Scientist: The target is Immunity protein YxxD, from Bacillota, with this sequence: MSYNFIKSNKENDFYPVNQSEIEEVEKNLNLKLPSELVNFYLEVGYGFIKGSEFNTNRILDPYSVRDFRLRINDFEFYPDIEIYDEFENDKLIFFEGSESALMSIELNDNNKNPIYYYDIQIATSLTEFLRKIEENDQYYLDLLDDE
The binder is a minibinder of 94 residues, and it starts as: SKSKELAKKPKDKYGEKLNKLLKIRAFFPPRLNPIMVYALFSILYKVVAEGKDEVFDKLMEFFEEAKEKAGGDAEKTLEEFMRMVDEYLAKINQ

Here is the predicted structure of the unmutated complex.
Amino acid sequence: MSYNFIKSNKENDFYPVNQSEIEEVEKNLNLKLPSELVNFYLEVGYGFIKGSEFNTNRILDPYSVRDFRLRINDFEFYPDIEIYDEFENDKLIFFEGSESALMSIELNDNNKNPIYYYDIQIATSLTEFLRKIEENDQYYLDLLDDE
Amino acid sequence: SKSKELAKKPKDKYGEKLNKLLKIRAFFPPRLNPIMVYALFSILYKVVAEGKDEVFDKLMEFFEEAKEKAGGDAEKTLEEFMRMVDEYLAKINQ
């Protein structure tokens, strides 16, 4: 299991995802979800990775991924959501670390999907991202300084 | 950098309000009554976006009260919190 390192941590709070939920979202968005994200959903699910006091480290469920991209439901009035307009052409918002720290995953057909914070690549794959979050859920803040 | 400037913008504009909402979101299991959670967070995000600080502070008090009345039960907290929010907003919009 490629994600067992995070699935097996009992402090994490995950909920299952059905294949049919993924297929519904792909139809609603008229796109394929990145293969690494689909694999994570089916192996682990969605939910919260235990971390620092100020981070929830939320993996958005497939419907929340859809709703963010479509600007509907609980995201209709998300403050300053338009900031993300320029970062969603080739990427899909899927993760929330702390307030307004939203991460995206590259929309491509590769087996590895790079992870971004705004336009900064913060990991080369979902697996790498999750290992880094597990070690330090604020690691990507240091990468902003390197710009 | 552009990304560094974007990353600090929410805190400069909203202070700690978005972080407070993130913590409240984490209190509820993601799929607990999703229709009600969507409606609740649409309201909460809108209050923050519109700069209604006194309303926001009152809603934060309601969350703590709802949680206490529900004995920490997530489903009962959600139901009580939503009731308090709806009642208050209806009252101030008269």
């Amino acid at each position: 299991m490629s994600y067992n390192f995070i699935k097996s941590n009992k402090e994490n709070d995950f909920y299952p995802v059905n294949q049919s939920e993924i297929e519904e979202v792909e139809k609603n968005l008229n796109l394929k979800l990145p293969s690494e994200l689909v694999n994570f959903y089916l192996e682990v699910g969605y939910g919260f990775i235990k971390g620092s006091e100020f981070n929830t480290n939320r993996i958005l469920d497939p419907y929340s991924v859809r709703d963010f991209r479509l600007r509907i439901n609980d995201f209709e009035f998300y403050p300053d959501i338009e900031i993300y307009d320029e970062f969603e052409n080739d990427k899909l918002i899927f993760f929330e670390g702390s307030e307004s720290a939203l991460m995206s995953i590259e929309l491509n057909d590769n087996n590895k999907n790079p992870i971004y914070y705004y336009d900064i690549q913060i990991a080369t794959s979902l697996t790498e991202f999750l290992r880094k979050i597990e070690e330090n859920d604020q690691y990507y803040l240091d990468l902003l300084d390197d710009e | 950098s552009k990304s560094k400037e974007l990353a600090k913008k929410p805190k400069d504009k909203y202070g700690e309000k978005l972080n407070k909402l993130l913590k409240i979101r984490a209190f509820f299991p993601p799929r607990l009554n999703p229709i009600m959670v969507y409606a609740l967070f649409s309201i909460l995000y809108k209050v923050v976006a519109e700069g209604k600080d006194e309303v926001f502070d009152k809603l934060m008090e309601f969350f703590e009260e709802a949680k206490e009345k529900a004995g920490g039960d997530a489903e009962k907290t959600l139901e009580e919190f939503m009731r308090m929010v709806d009642e208050y907003l209806a009252k101030i919009n008269q």
Where does it sit?

Colleague: On a surface rich in acidic residues. From the binder's helix 1, Lys2 pairs with the target's Glu86, Lys4 with Asp145 and Lys13 with Asp80, while Leu6 sits against Ile83, Phe87 and Tyr118. The loop after that helix places Pro29, Pro30 and Arg31 near the target's Tyr15, Glu21, Tyr46 and Phe48. Helix 2 rests Tyr45 on Asp74, Phe77, Tyr78 and Pro79. All of this is computed, structures and binding effects alike; nothing here is a measurement.

Scientist: The first substitution is F41K, in helix 2. What does a positive charge do there?

Colleague: Predicted binding is much weaker, so the best design so far stays as it is. Phe41 only grazes the target's Asp74, and with Lys41 the model finds no placement it can trust. So little contact can't explain so large a drop. One inference is that Phe41 matters more to the binder's own packing, where a charge would fit poorly.

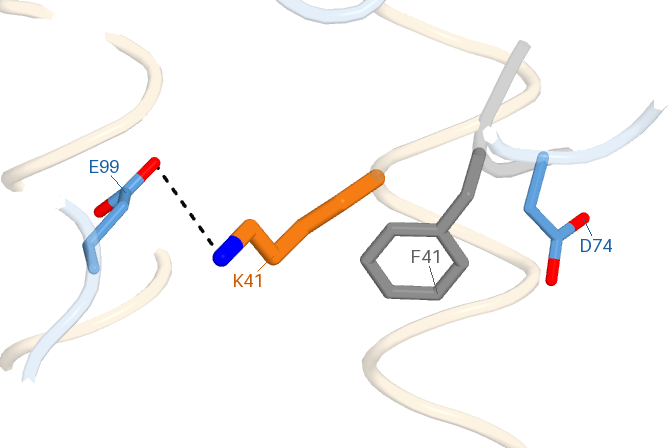
Close-up of F41K, with the old side chain gray, the new one orange and the target's Asp74 and Glu99 blue. Throughout, dashed lines are the polar contacts of just the one model drawn; the description keeps to bonds found in a majority of the models.

Scientist: Now two substitutions at once, both in helix 2: F41Y and V48L. Both keep a fairly similar side chain.

Colleague: Even so, predicted binding is much reduced, and neither is kept. Before the change, Phe41 lightly meets Asp74 and Val48 rests on the target's Pro79. Afterward the complex has no reliable placement, so there are no new contacts to interpret. The two changes come together, and nothing here says which one does the harm.

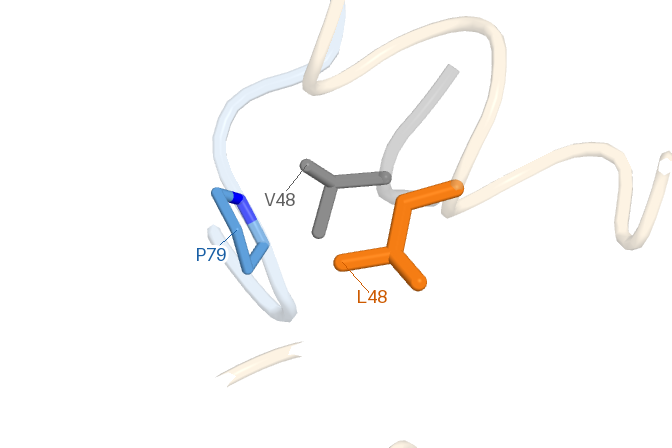
Close-up of V48L, with the target's Pro79 drawn.

Scientist: In the next step the loop changes, with R31S. That swaps a long, charged side chain for a short, neutral one.

Colleague: Predicted binding is weaker, and Arg31 stays. In the best design so far, it forms a salt bridge with the target's Glu21, and it hydrogen-bonds to and packs against Tyr46. Ser31 keeps no steady contact with the target. Elsewhere, the binder's Asn19 gains a hydrogen bond to the backbone of Phe54. The lost contacts are in keeping with the result, but they don't prove its cause.

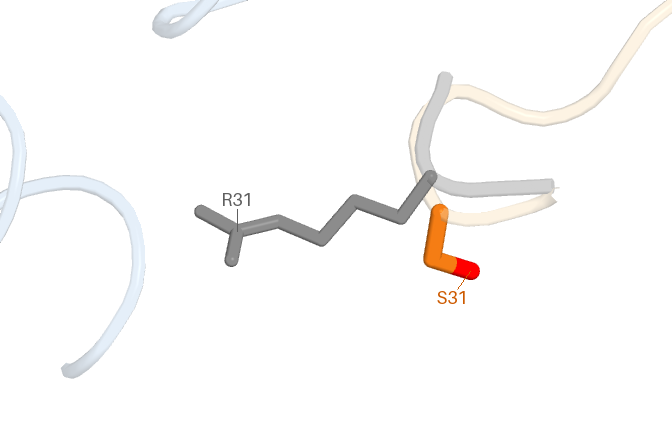
Close-up of R31S, with the old binder laid onto the new pose and no target residue close enough to be drawn.

Scientist: What about S3K together with K23R, both in helix 1?

Colleague: This pair makes predicted binding weaker, and the best design so far is unchanged. Ser3 touches the target's Tyr118 and Ile120 and hydrogen-bonds to Asp119. Lys3 trades that hydrogen bond for a salt bridge with Asp119, but Lys2 loses its own with Glu86, and Leu6 loses its packing on Phe87. Position 23 touches the target only lightly either way. A plausible inference is that the new charge pair doesn't repay what is lost nearby, though the two substitutions aren't separated.

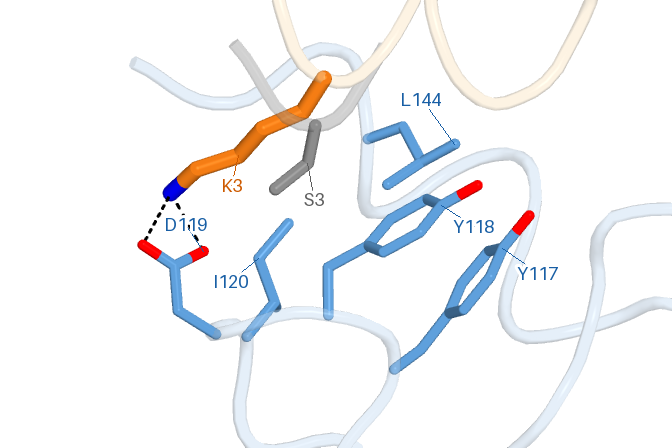
Close-up of S3K, with the target's Tyr117, Tyr118, Asp119, Ile120 and Leu144 drawn.

Scientist: Back to the loop for P30A, which trims a proline to a smaller side chain.

Colleague: Predicted binding is reduced, so Pro30 remains. It lies against the target's Tyr15, Tyr46 and Phe48. Ala30 meets Tyr46 and Asp61 instead, and its backbone hydrogen-bonds to Tyr46. Far from the loop, Ser1, Lys4 and Leu6 lose contacts with Glu147, Asp145 and Tyr118. Perhaps alanine is too small to fill proline's place between the aromatic residues.

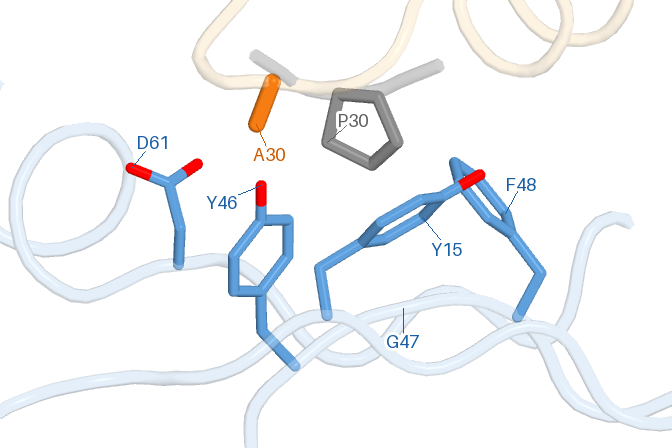
Close-up of P30A, with the target's Tyr15, Tyr46, Gly47, Phe48 and Asp61 drawn.

Scientist: A7M goes the other way, putting a larger hydrophobic side chain in helix 1. Does the extra bulk help?

Colleague: No, predicted binding is weaker, and Ala7 stays. Alanine makes only slight contact with the target's Tyr117, Tyr118 and Leu144, whereas Met7 packs firmly against all three. The whole pose shifts, though. Ser3, Lys4 and Lys8 pick up contacts, while Ser1 leaves Glu147, Lys4 gives up its salt bridge with Asp145 and Leu6 loses its backbone hydrogen bond to Tyr118. The likely reason is size: methionine gains contact locally but seems to push its neighbors out of place.

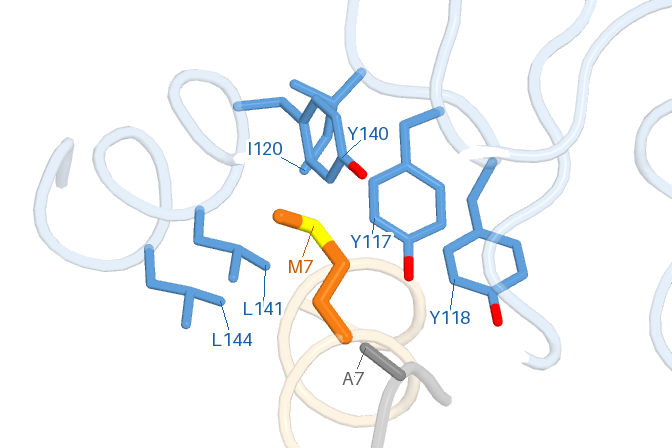
Close-up of A7M, with the target's Tyr117, Tyr118, Ile120, Tyr140, Leu141 and Leu144 drawn.

Scientist: Next, both loop prolines change together: P29A and P30T.

Colleague: Predicted binding drops again, and both prolines are retained. Pro29 rests on the target's Tyr15; Ala29 packs on Phe48 and its backbone hydrogen-bonds to Tyr15. Thr30 holds no steady contact, where Pro30 had touched Tyr15, Tyr46 and Phe48. Arg31 next door also loses its salt bridge with Glu21 and its hydrogen bond to Tyr46. Losing two rigid prolines may let the loop drift, but the share of each can't be told.

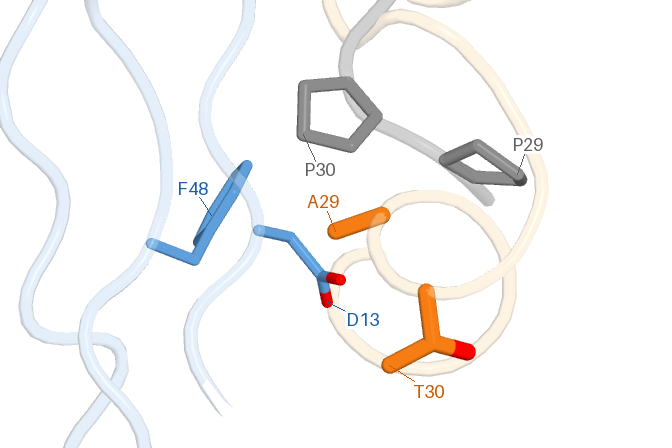
Close-up of P30T and P29A, with the old binder laid onto the new pose and the target's Asp13 and Phe48 drawn.

Scientist: Then A7K in helix 1 comes with R31Y in the loop.

Colleague: Predicted binding is much weaker, and neither substitution is carried forward. Ala7 sits lightly by Tyr117, Tyr118 and Leu144, and Arg31 holds Glu21 and Tyr46. With Lys7 and Tyr31 the model offers no dependable pose, so the new contacts can't be read. A long, charged side chain may suit the close quarters at position 7 badly, but the blame can't be divided.

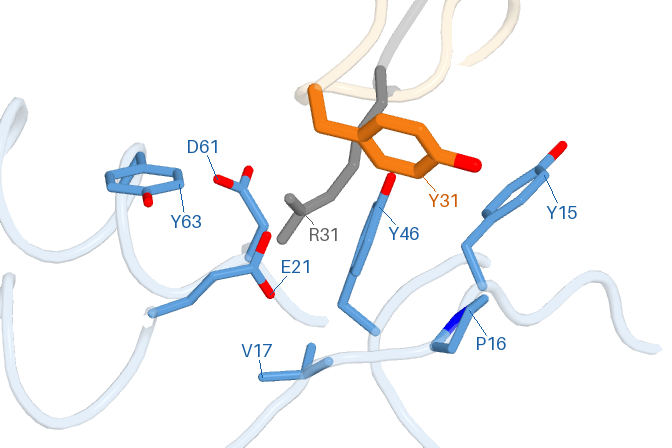
Close-up of R31Y, with the target's Tyr15, Pro16, Val17, Glu21, Tyr46, Asp61 and Tyr63 drawn.

Scientist: K9Y is also in helix 1, and replaces a charge with an aromatic ring.

Colleague: Predicted binding is essentially unchanged, so the best design so far keeps Lys9. Lysine only brushes the target's Ile83. Tyr9 packs on Ile83 and Asp80 and hydrogen-bonds to Asp80. Those look like gains, yet they bring no predicted benefit, and the contacts don't show why.

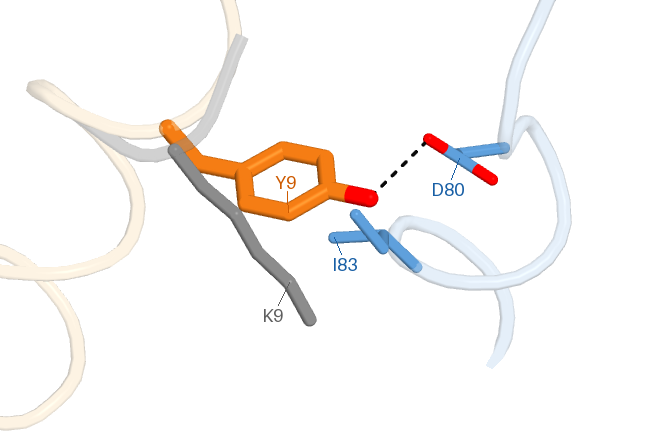
Close-up of K9Y, with the target's Asp80 and Ile83 drawn.

Scientist: Position 3 comes up again, this time as S3A. That removes a hydroxyl group.

Colleague: Predicted binding is improved, and Ala3 joins the best design so far. The hydrogen bond from Ser3 to the target's Asp119 disappears, but the packing on Tyr118 and Ile120 remains. Leu22 also gains contact with Arg58, while Tyr38 loses Asp74. My inference is that a small, nonpolar side chain suits the spot beside Tyr118 and Ile120 better than a polar one.

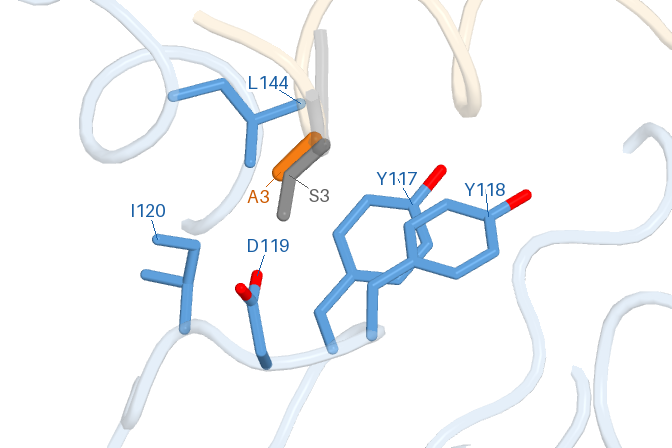
Close-up of S3A, with the target's Tyr117, Tyr118, Asp119, Ile120 and Leu144 drawn.

Scientist: With Ala3 in place, P30L puts a bulkier hydrophobic residue in the loop.

Colleague: That leaves predicted binding much weaker, and Pro30 is kept. In the current design it packs on the target's Tyr15 and Tyr46. Leu30 moves to Tyr63 instead, while Arg31 loses its salt bridge with Glu21 and Ala7 its contact with Tyr117. Leucine is larger and more flexible than proline, which probably makes it a poor match for this spot.

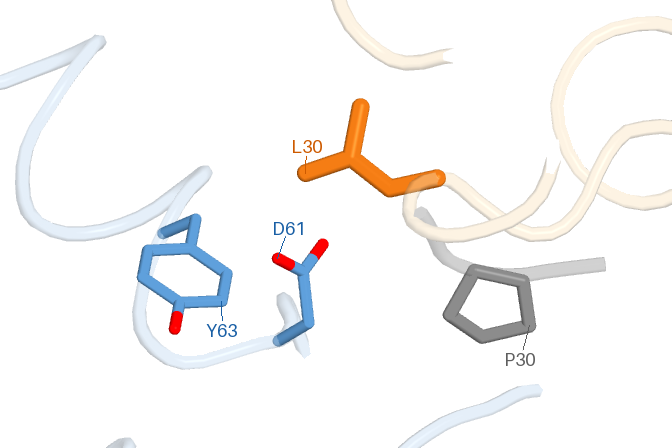
Close-up of P30L, with the old binder laid onto the new pose and the target's Asp61 and Tyr63 drawn.

Scientist: Y38R, in helix 2, trades an aromatic ring for a positive charge. The target has an arginine nearby, doesn't it?

Colleague: It does, Arg66, yet predicted binding is stronger, and Arg38 is carried forward with Ala3. Both tyrosine and arginine pack on the target's Asn73, and Arg38 does lie close to the like charge of Arg66. Elsewhere, Lys9 gains a salt bridge with Asp80, Leu22 packs on Phe48, and Lys23 hydrogen-bonds to the backbone of Phe54. Position 38 may favor a flexible, strongly polar side chain, but its own contacts don't account for the gain.

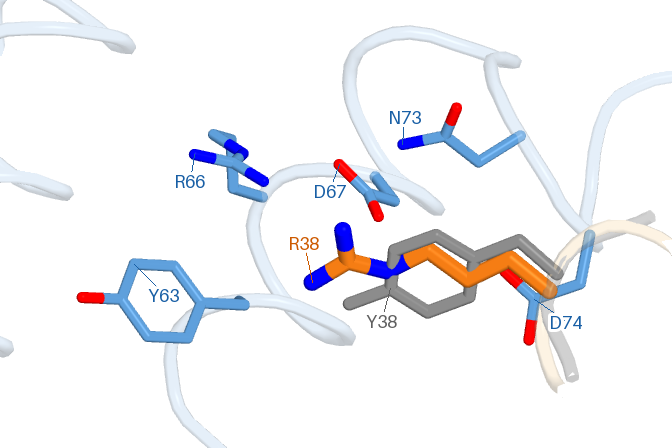
Close-up of Y38R, with the target's Tyr63, Arg66, Asp67, Asn73 and Asp74 drawn.

Scientist: Now K9R and P10L, neighbors in helix 1, change together.

Colleague: Predicted binding is improved once more, and both enter the best design so far. Arg9 gives up the salt bridge Lys9 had with the target's Asp80 and only skims Ile83. Pro10 had light contact with Glu99, Ser100 and Tyr118, while Leu10 packs on Ile83. Around them, Lys13 forms a salt bridge with Asp80, Lys11 forms one with Glu99, and Arg25 packs on Arg58. Leucine against isoleucine is a sensible hydrophobic match, but the credit belongs to the pair.

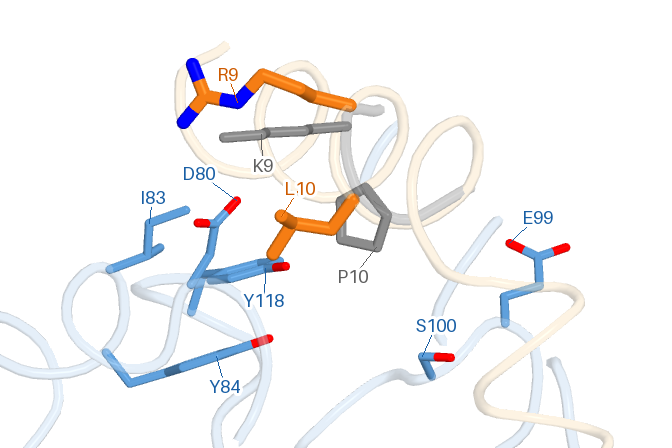
Close-up of P10L and K9R, with the target's Asp80, Ile83, Tyr84, Glu99, Ser100 and Tyr118 drawn.

Scientist: R38F revisits helix 2 and removes the nearby like charge. What follows?

Colleague: Predicted binding is much weaker, so Arg38 stays. Phe38 packs on the target's Asn73 and Asp74, a little more contact than arginine makes. But Ala7 loses Tyr117, Asn19 loses its hydrogen bond to the backbone of Glu99, and Lys23 swaps the backbone of Phe54 for that of Glu53. A likely reason is that a nonpolar ring gains little beside polar Asn73 and charged Asp74.

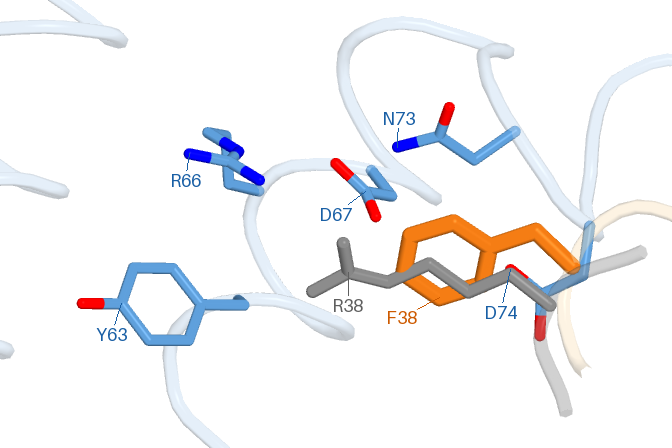
Close-up of R38F, with the target's Tyr63, Arg66, Asp67, Asn73 and Asp74 drawn.

Scientist: R31E reverses the charge in the loop, right where the target has Glu21.

Colleague: Surprisingly, predicted binding is about the same, and Arg31 is kept. It has a salt bridge with Glu21, a hydrogen bond to the backbone of Pro16 and packing on Tyr46. Glu31 keeps no steady contact at all. The contacts don't explain why that costs nothing, especially as R31S, tried in the starting design, looks harmful.

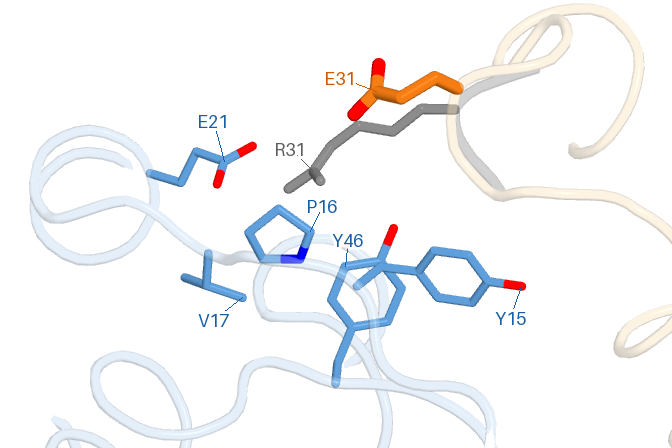
Close-up of R31E, with the target's Tyr15, Pro16, Val17, Glu21 and Tyr46 drawn.

Scientist: And S1A, in the loop at the very start of the chain?

Colleague: Predicted binding is unchanged, and Ser1 remains. Serine packs on the target's Glu147, whereas Ala1 has no lasting contact. That suggests the touch at the chain's end contributes little.

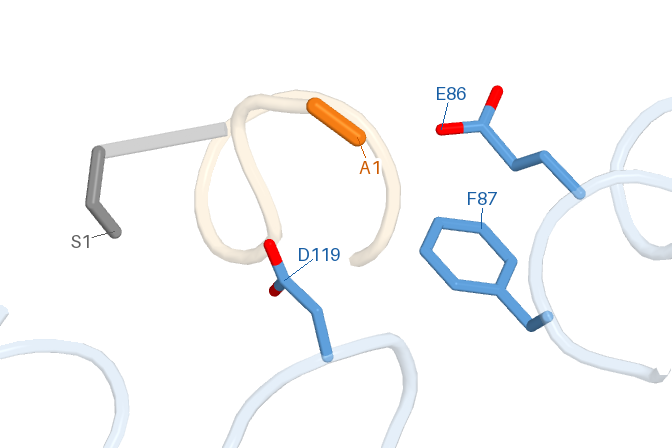
Close-up of S1A, with the old binder laid onto the new pose and the target's Glu86, Phe87 and Asp119 drawn.

Scientist: So which design comes out best overall?

Colleague: The one carrying S3A, Y38R, K9R and P10L, with much stronger predicted binding than the start. Its sequence is: SKAKELAKRLKDKYGEKLNKLLKIRAFFPPRLNPIMVRALFSILYKVVAEGKDEVFDKLMEFFEEAKEKAGGDAEKTLEEFMRMVDEYLAKINQ

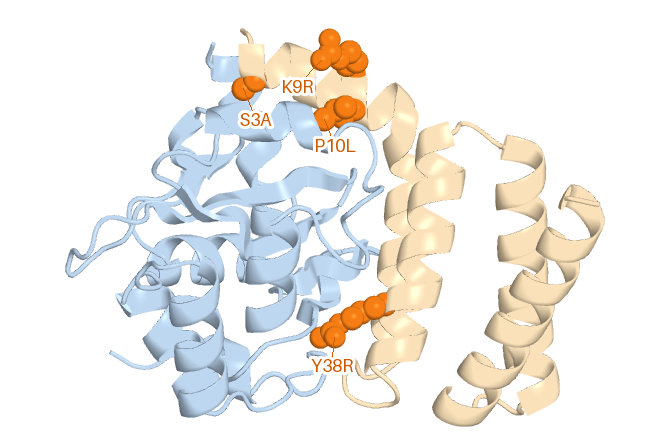
The whole final complex, with the target pale blue, the binder pale orange and the side chains that differ from the start shown as orange spheres.

Scientist: What does this target want from a binder, then?

Colleague: In helix 1, the predictions favor a small, nonpolar residue at position 3, beside Tyr118 and Ile120; lysine looks worse there, though it was tried only alongside K23R. Position 7 should stay alanine, since methionine alone weakens predicted binding. Leucine at position 10 meets Ile83, but its benefit can't be separated from K9R.

Around these, lysines face the target's acids: Lys2 with Glu86, Lys4 with Asp145, Lys11 with Glu99 and Lys13 with Asp80. They fit the charge of the site, though none is tested by a substitution of its own.

Scientist: And the loop and helix 2?

Colleague: Keep proline at position 30, against Tyr15 and Tyr46: alanine and leucine each look worse alone, as does threonine combined with P29A. Position 31 is unsettled, because serine appears harmful and glutamate neutral, in different versions of the design. In helix 2, the predictions favor arginine at 38 over tyrosine or phenylalanine. They also favor phenylalanine at 41, where lysine is very costly; tyrosine fares badly too, but only together with V48L.

Scientist: What should a designer avoid?

Colleague: Avoid adding bulk at position 7, replacing Pro30, or putting a charge at position 41. Be wary, too, of judging a substitution by its own new contacts. Met7 and Phe38 both touch more of the target, yet predicted binding falls as contacts elsewhere are lost.